User: The target is ClpS, the bacterial Clp protease adapter protein: MSKQKELFANEEIAEAEKTKLQPPPMYKVVLNNDDYTPMEFVVEVLQKFFGMDLDKATQVMLSVHYSGKGVCGTFTAEIAETKVVQVNTYARNNEHPLLCTMEKA
The starting design is a nanobody: EVQLVESGGGLVQPGRSLTLSCAASGSISSIALMGWYRQAPGKQRELVAAIARSVGYYADSVKGRFTISRDNAKNSIYLQMNSLRPEDTALYYCARVGYFPYEKDYWGQGTQVTVSS

Here is the predicted structure of the unmutated complex.
Amino acid sequence: MSKQKELFANEEIAEAEKTKLQPPPMYKVVLNNDDYTPMEFVVEVLQKFFGMDLDKATQVMLSVHYSGKGVCGTFTAEIAETKVVQVNTYARNNEHPLLCTMEKA
Amino acid sequence: EVQLVESGGGLVQPGRSLTLSCAASGSISSIALMGWYRQAPGKQRELVAAIARSVGYYADSVKGRFTISRDNAKNSIYLQMNSLRPEDTALYYCARVGYFPYEKDYWGQGTQVTVSS
């Protein structure tokens, strides 16, 4: 390869690496405590929408109950928004005030 | 109806260990939320540790020093308290917290733990 082609190839690699240095922002999906939603329902939500096994879901539920919030997962903005809508819709369809939110990670 | 009886409190020197026991009478589900709470004079009652199934949760002030456990065959929970400090001095209560918001909470009478030289 000529030195001229090598210089152009290096310039393209540097430009690609500069672009890759800006990963997409990530968001935590969070359940918030309230005095009315049953603990069992919180466990169900964590298993259904976040794929947690029973022990992990219980751990997060206890964090919601005692710490005020529990992190369900970290996602890109679009996925986090989808999870928030799904959980809140499910909670309201089951007549629970459980509030799912998202925040920048 | 549930009744809770604590035992194992006492006077101990700093750095020592105690084990608190709480025996429950009546029917207790293996998934029931059980816990230890404490109240020092002039302070509000605070969570020490809670257990649901086999999963424990700890206040930051006791993490790494205290361990909650459950023995379903004996219908009992335990609090292993290691590296005790004077600030752990309090009346310790066993509680069964309602799993649903409309359930009544049940509290024991408490057992005193005093950590002093």
How does it sit on the target?

Reply: Structures and binding changes here are computed by a model, not measured. Numbering is sequential along each chain rather than by an antibody scheme.

The binder's L33, L47, A50 and Y57 surround target Y66, on a helix. Binder Y37 hydrogen-bonds to that tyrosine, and binder Y57 to target S67. In CDR2, A52 meets target L62, R53 meets target L54, and V55 lies against target D55, T58, Q59 and L62. In CDR3, Y99, F100 and P101 cover target Y36 through E40, where a loop enters a helix.

User: If the starting design acquires A50T+Y57F+P101V, which way does binding move?

Reply: Sharply downward, the model predicts, so the start remains the current lead. The edits put a branched side chain beside target Y66, remove the hydroxyl available to target S67, and replace the rigid proline against target Y36, T37 and P38. No reliable pose emerges, and no single edit can be blamed.

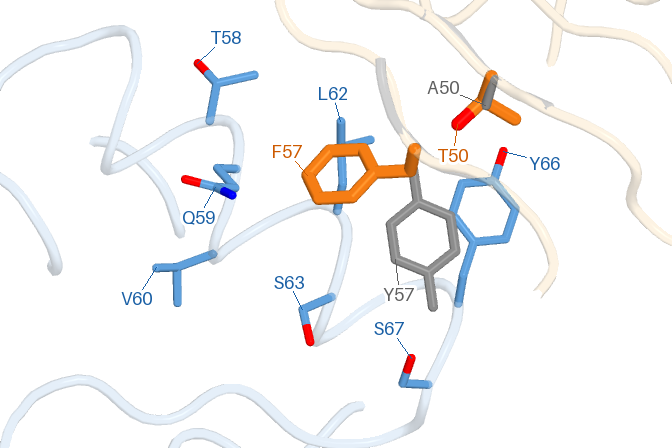
Y57F and A50T laid onto the earlier pose near target L62, Y66 and S67, with old side chains gray, new ones orange and target residues blue. The close-ups each come from a single predicted structure, whose polar contacts are dashed; some don't hold up in repeat predictions, and the text doesn't count them.

User: Suppose L33H+Y57N+G98D is present. Is this a poorer binder?

Reply: Yes, far poorer by prediction. Binder L33 and Y57 both flank target Y66, and G98 grazes target M39. More polar groups may suit these largely hydrophobic neighbours badly, but the variant cannot be placed with confidence.

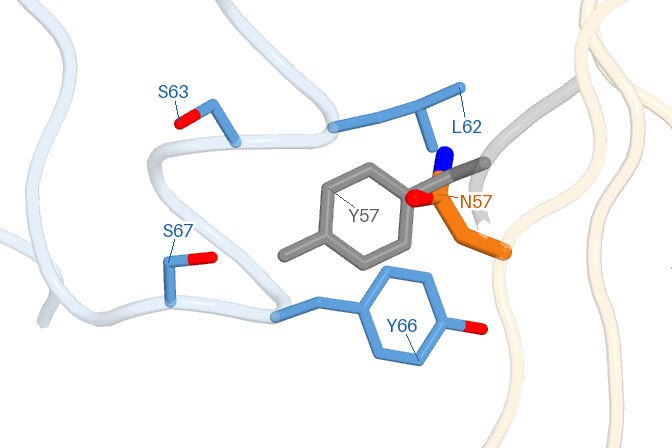
Y57N beside target L62, S63, Y66 and S67.

User: Relative to the current lead, is V55N tighter or looser?

Reply: Much looser, as modelled, with no dependable pose. Valine rests on the target helix from D55 to L62. Asparagine is similar in size but polar, which suggests this spot needs a nonpolar surface.

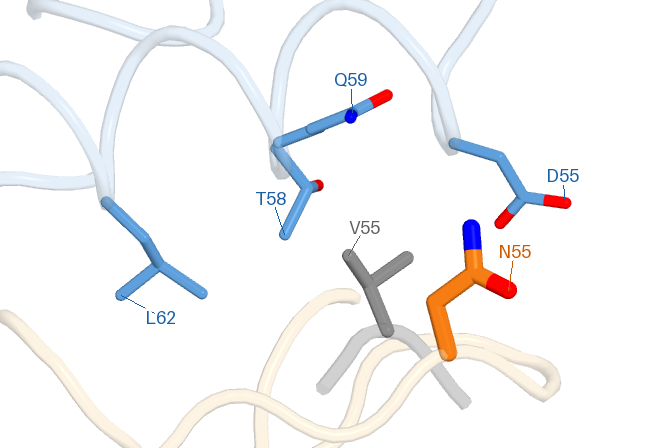
V55N beside target D55, T58, Q59 and L62.

User: Where does binding go with A52V+Y99T+P101K?

Reply: Strongly upward in the prediction, making this the current lead. Binder V52 keeps target L62 and adds T58. T99 loses tyrosine's backbone hydrogen bond to target M39 and its contact with E40, but touches M39 and H65. K101 leaves target T37 and P38, stays on Y36, and forms a backbone-to-backbone hydrogen bond with D35.

Elsewhere, binder R53 gains a hydrogen bond to target T58, and Y57 reaches target S63. Replacing proline frees a backbone NH and may let CDR3 settle differently, though this round isolates no edit.

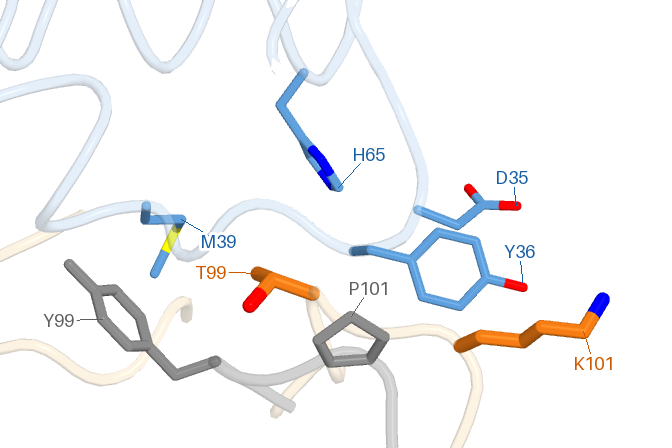
Y99T and P101K near target D35, Y36, M39 and H65, with the old binder laid onto the new pose.

User: Does adding A50L make a poorer binder?

Reply: Yes, a far poorer one is expected. Alanine sits directly against target Y66, and leucine probably overfills the space, although there is no trustworthy pose to confirm it.

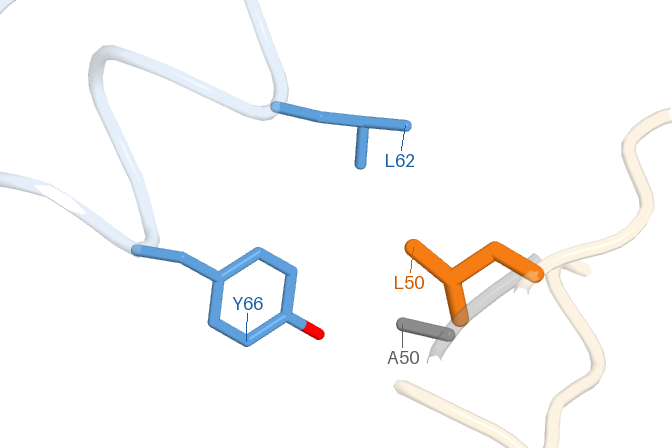
A50L beside target L62 and Y66.

User: Is the F100T variant tighter or looser?

Reply: Tighter, by prediction, and it becomes the current lead. Phenylalanine lies along target Y36, T37 and P38, whereas threonine meets D35 and Y36. Binder K101 gains contact with target D35, and Y102 with target Y36, so the smaller residue may let its neighbours approach the loop.

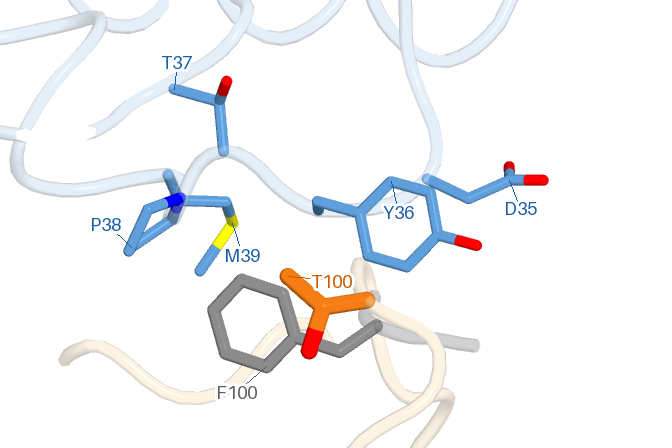
F100T along target D35 through M39.

User: If the current lead acquires R53I, which way does binding move?

Reply: Steeply downward, the model says. Arginine lies against target L54 and hydrogen-bonds to T58, while isoleucine only brushes L54. The short, branched side chain lacks both reach and a hydrogen-bond donor, which may explain the loss.

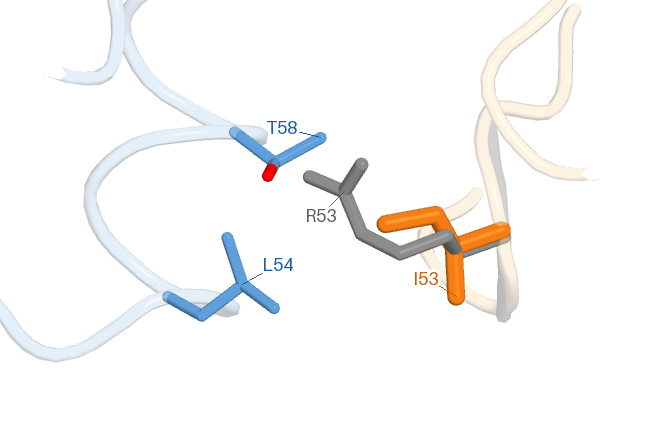
R53I beside target L54 and T58.

User: Suppose Y102F is present. Does binding suffer?

Reply: No, predicted binding is about as good as before, and the lead keeps Y102. Either ring rests against target Y36, so the hydroxyl at this CDR3 position seems dispensable.

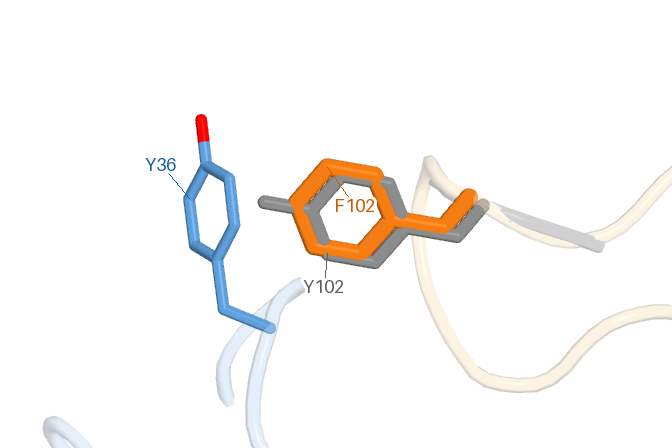
Y102F beside target Y36.

User: Is R53S tighter or looser than the current lead?

Reply: Looser, as computed. Serine gives up target L54 and T58 and finds no lasting contact, again suggesting that reach matters. The contacts do not explain why it costs less than isoleucine.

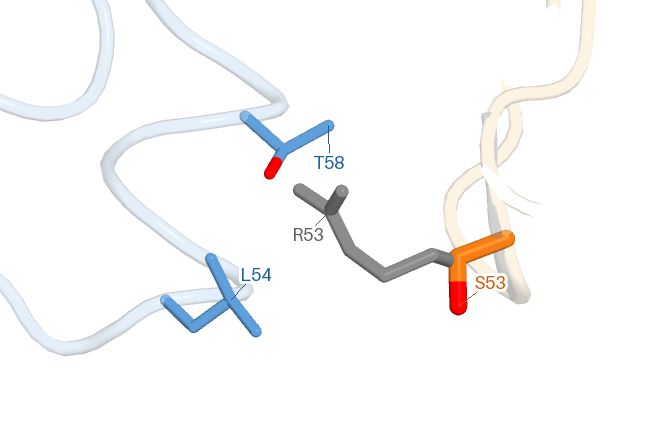
R53S near target L54 and T58.

User: In which direction does T99F move binding?

Reply: Upward, the model predicts, and the edit joins the current lead. Threonine touches target M39 and H65; phenylalanine keeps both and adds P38 and M61. Its ring appears to fill a largely hydrophobic recess between the target's loop and helices.

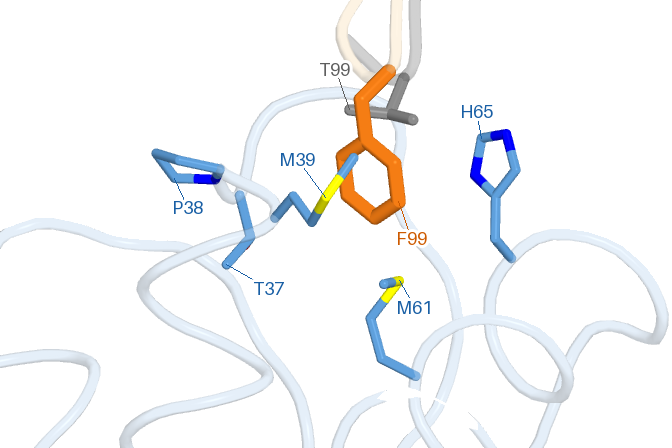
T99F among target P38, M39, M61 and H65.

User: With I31K+Y57T+F99V, is the binder poorer?

Reply: Yes, it is predicted to be poorer. In CDR1, I31 rests on target E40, but lysine only skims M39 and E40 despite its complementary charge. T57 keeps target L62 and Y66 but loses S63 and the S67 hydrogen bond. V99 gives up target P38 and M61.

Target M39 also trades binder V52 for L33, and binder T100 picks up target D35. Lost packing plausibly outweighs the gains, but each edit's share is unknown.

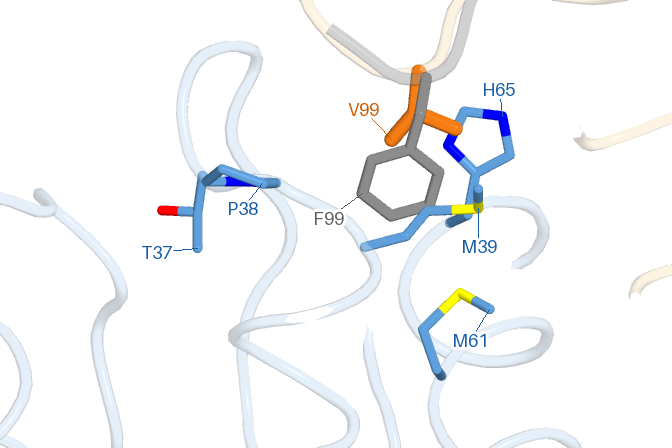
F99V among target P38, M39, M61 and H65.

User: Does F99W bind more tightly or more loosely?

Reply: More loosely, in the model. Tryptophan keeps phenylalanine's partners and adds a hydrogen bond to the backbone of target T37, while binder V52 regains target L62. These contacts do not explain the drop; the larger ring may strain the fit.

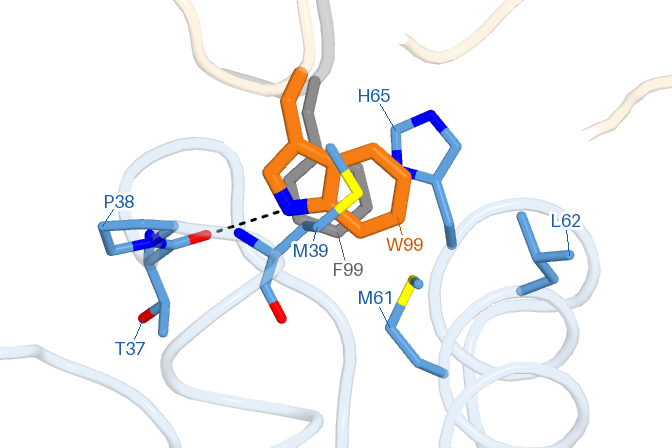
F99W among target T37, P38, M39, M61 and H65.

User: If V55I is added, where does binding go?

Reply: Probably nowhere; the prediction stays flat and the lead keeps valine. Both side chains touch target D55, T58 and Q59, so the extra carbon seems tolerated without adding anything useful.

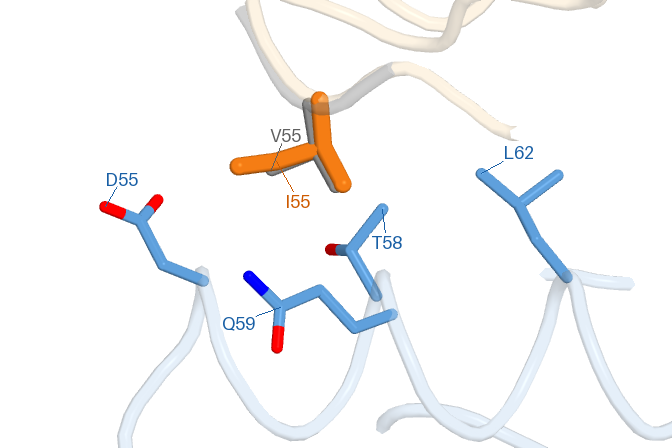
V55I beside target D55, T58, Q59 and L62.

User: Suppose R53K+V55M+F99Y is present. Is that a poorer binder?

Reply: Yes, by prediction. Arginine, which in this lead contacts target L54 without the T58 hydrogen bond, gives way to a lysine that hardly reaches L54. Binder M55 and Y99 keep their predecessors' partners. The weakened contact is one possible cause, but the edits are not separated.

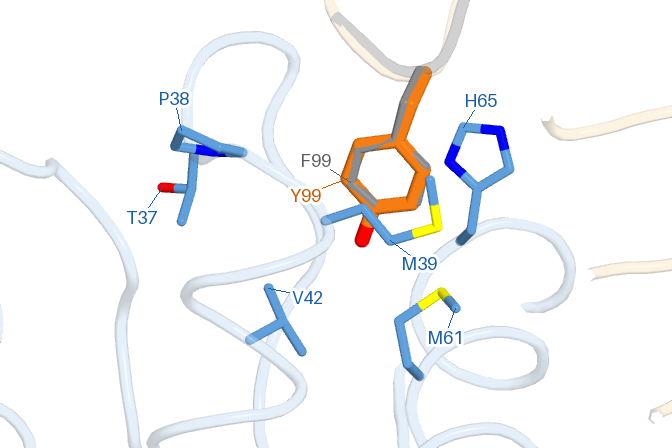
F99Y among target P38, M39, M61 and H65.

User: Is A50I+V55T+F99A tighter or looser?

Reply: Far looser, as modelled, and its placement is uncertain. The edits add bulk at target Y66, put a hydroxyl near target T58 and Q59, and remove the ring between target P38 and M61. Any of these could contribute.

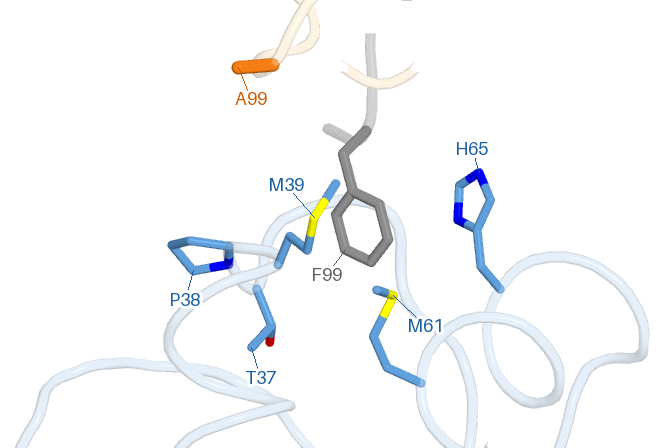
F99A laid onto the earlier pose near target P38, M39, M61 and H65.

User: Which way does F99Y+T100N+Y102D take binding?

Reply: Neither way; computed binding holds about level, and the current lead stays. Y99 keeps phenylalanine's contacts. N100 retains target Y36, adds D35, and hydrogen-bonds to the backbone of D35 and T37. D102 loses hold of target Y36. Gains and losses may cancel.

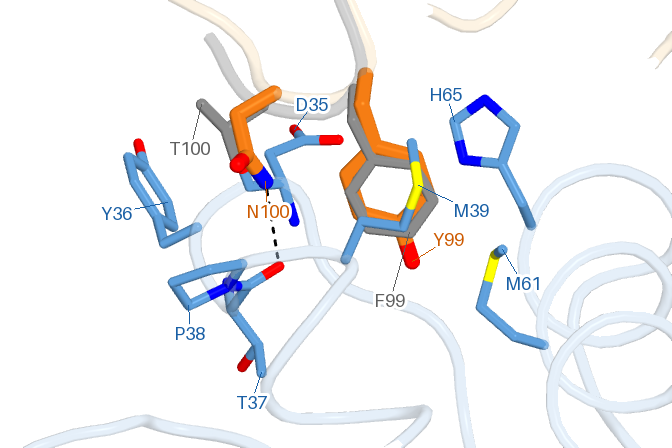
F99Y and T100N near target D35, Y36, T37, M39 and H65.

User: With A50F present, does the binder become poorer?

Reply: Yes, much poorer in the prediction. Phenylalanine touches target L62 as well as Y66, but binder L33 loses its contact with Y66, and framework Y37 loses its hydrogen bond to it. The bulky ring seems to disrupt the cradle around that tyrosine.

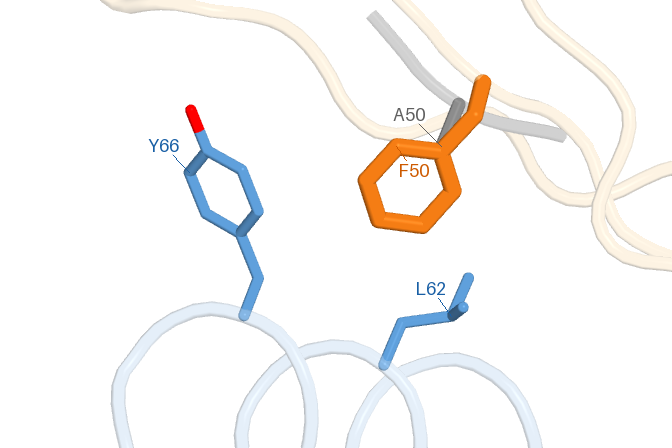
A50F beside target L62 and Y66.

User: Relative to the current lead, is T100G tighter or looser?

Reply: Much looser, the model predicts. Threonine's contact with target Y36 disappears, and glycine merely grazes P38 and E40. Binder I31, V52 and F99 lose target E40, M39 and P38 respectively, while binder L33, Y37 and V52 gain packing against target M39, Y66 and L62. Glycine's flexibility may unsettle CDR3 and shift the whole interface.

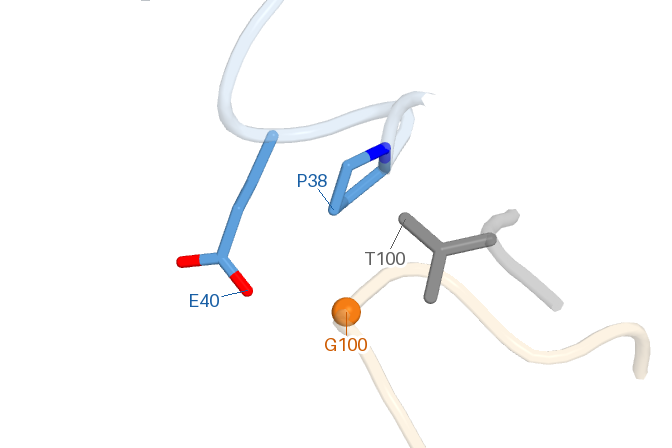
T100G near target P38 and E40, with the old binder laid onto the new pose.

User: Which design ranks best overall?

Reply: The one carrying A52V+Y99F+F100T+P101K relative to the start. Its predicted binding is far better, and its interface is modelled with confidence.
Its sequence is: EVQLVESGGGLVQPGRSLTLSCAASGSISSIALMGWYRQAPGKQRELVAAIVRSVGYYADSVKGRFTISRDNAKNSIYLQMNSLRPEDTALYYCARVGFTKYEKDYWGQGTQVTVSS

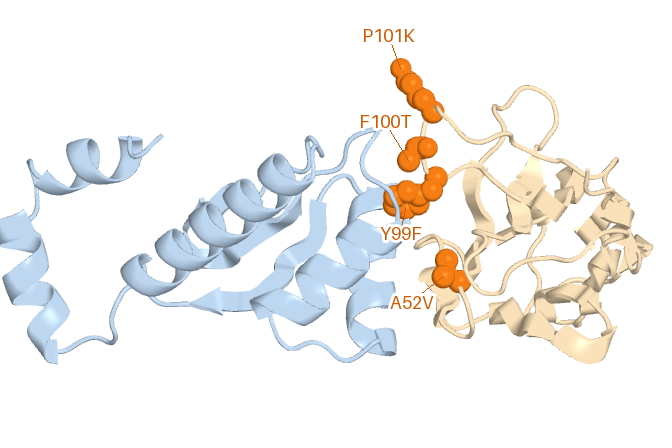
The whole final complex, with the target pale blue, the binder pale orange and side chains that differ from the start as orange spheres.

User: What does this target want from a binder?

Reply: The predictions favor a snug cradle for target Y66, built from binder L33, Y37, L47, A50 and Y57, with Y57 also hydrogen-bonding to target S67. Position 50 does best small: every variant enlarging it fares far worse.

Along the same target helix, they favor the long arginine at binder position 53 and a branched hydrophobic residue, valine or isoleucine, at 55. Binder V52 is carried forward too, though its own contribution is never isolated.

In CDR3, they favor phenylalanine at 99, against target P38, M39, M61 and H65, and a compact polar side chain such as threonine at 100. Binder K101 pairs its backbone with target D35, and either tyrosine or phenylalanine at 102 can meet target Y36.

They argue against bulk at binder position 50, short side chains at 53, asparagine at 55, tryptophan at 99 and glycine at 100. Added contacts alone do not ensure better predicted binding; the side chain apparently has to fit its space and leave its neighbours in place.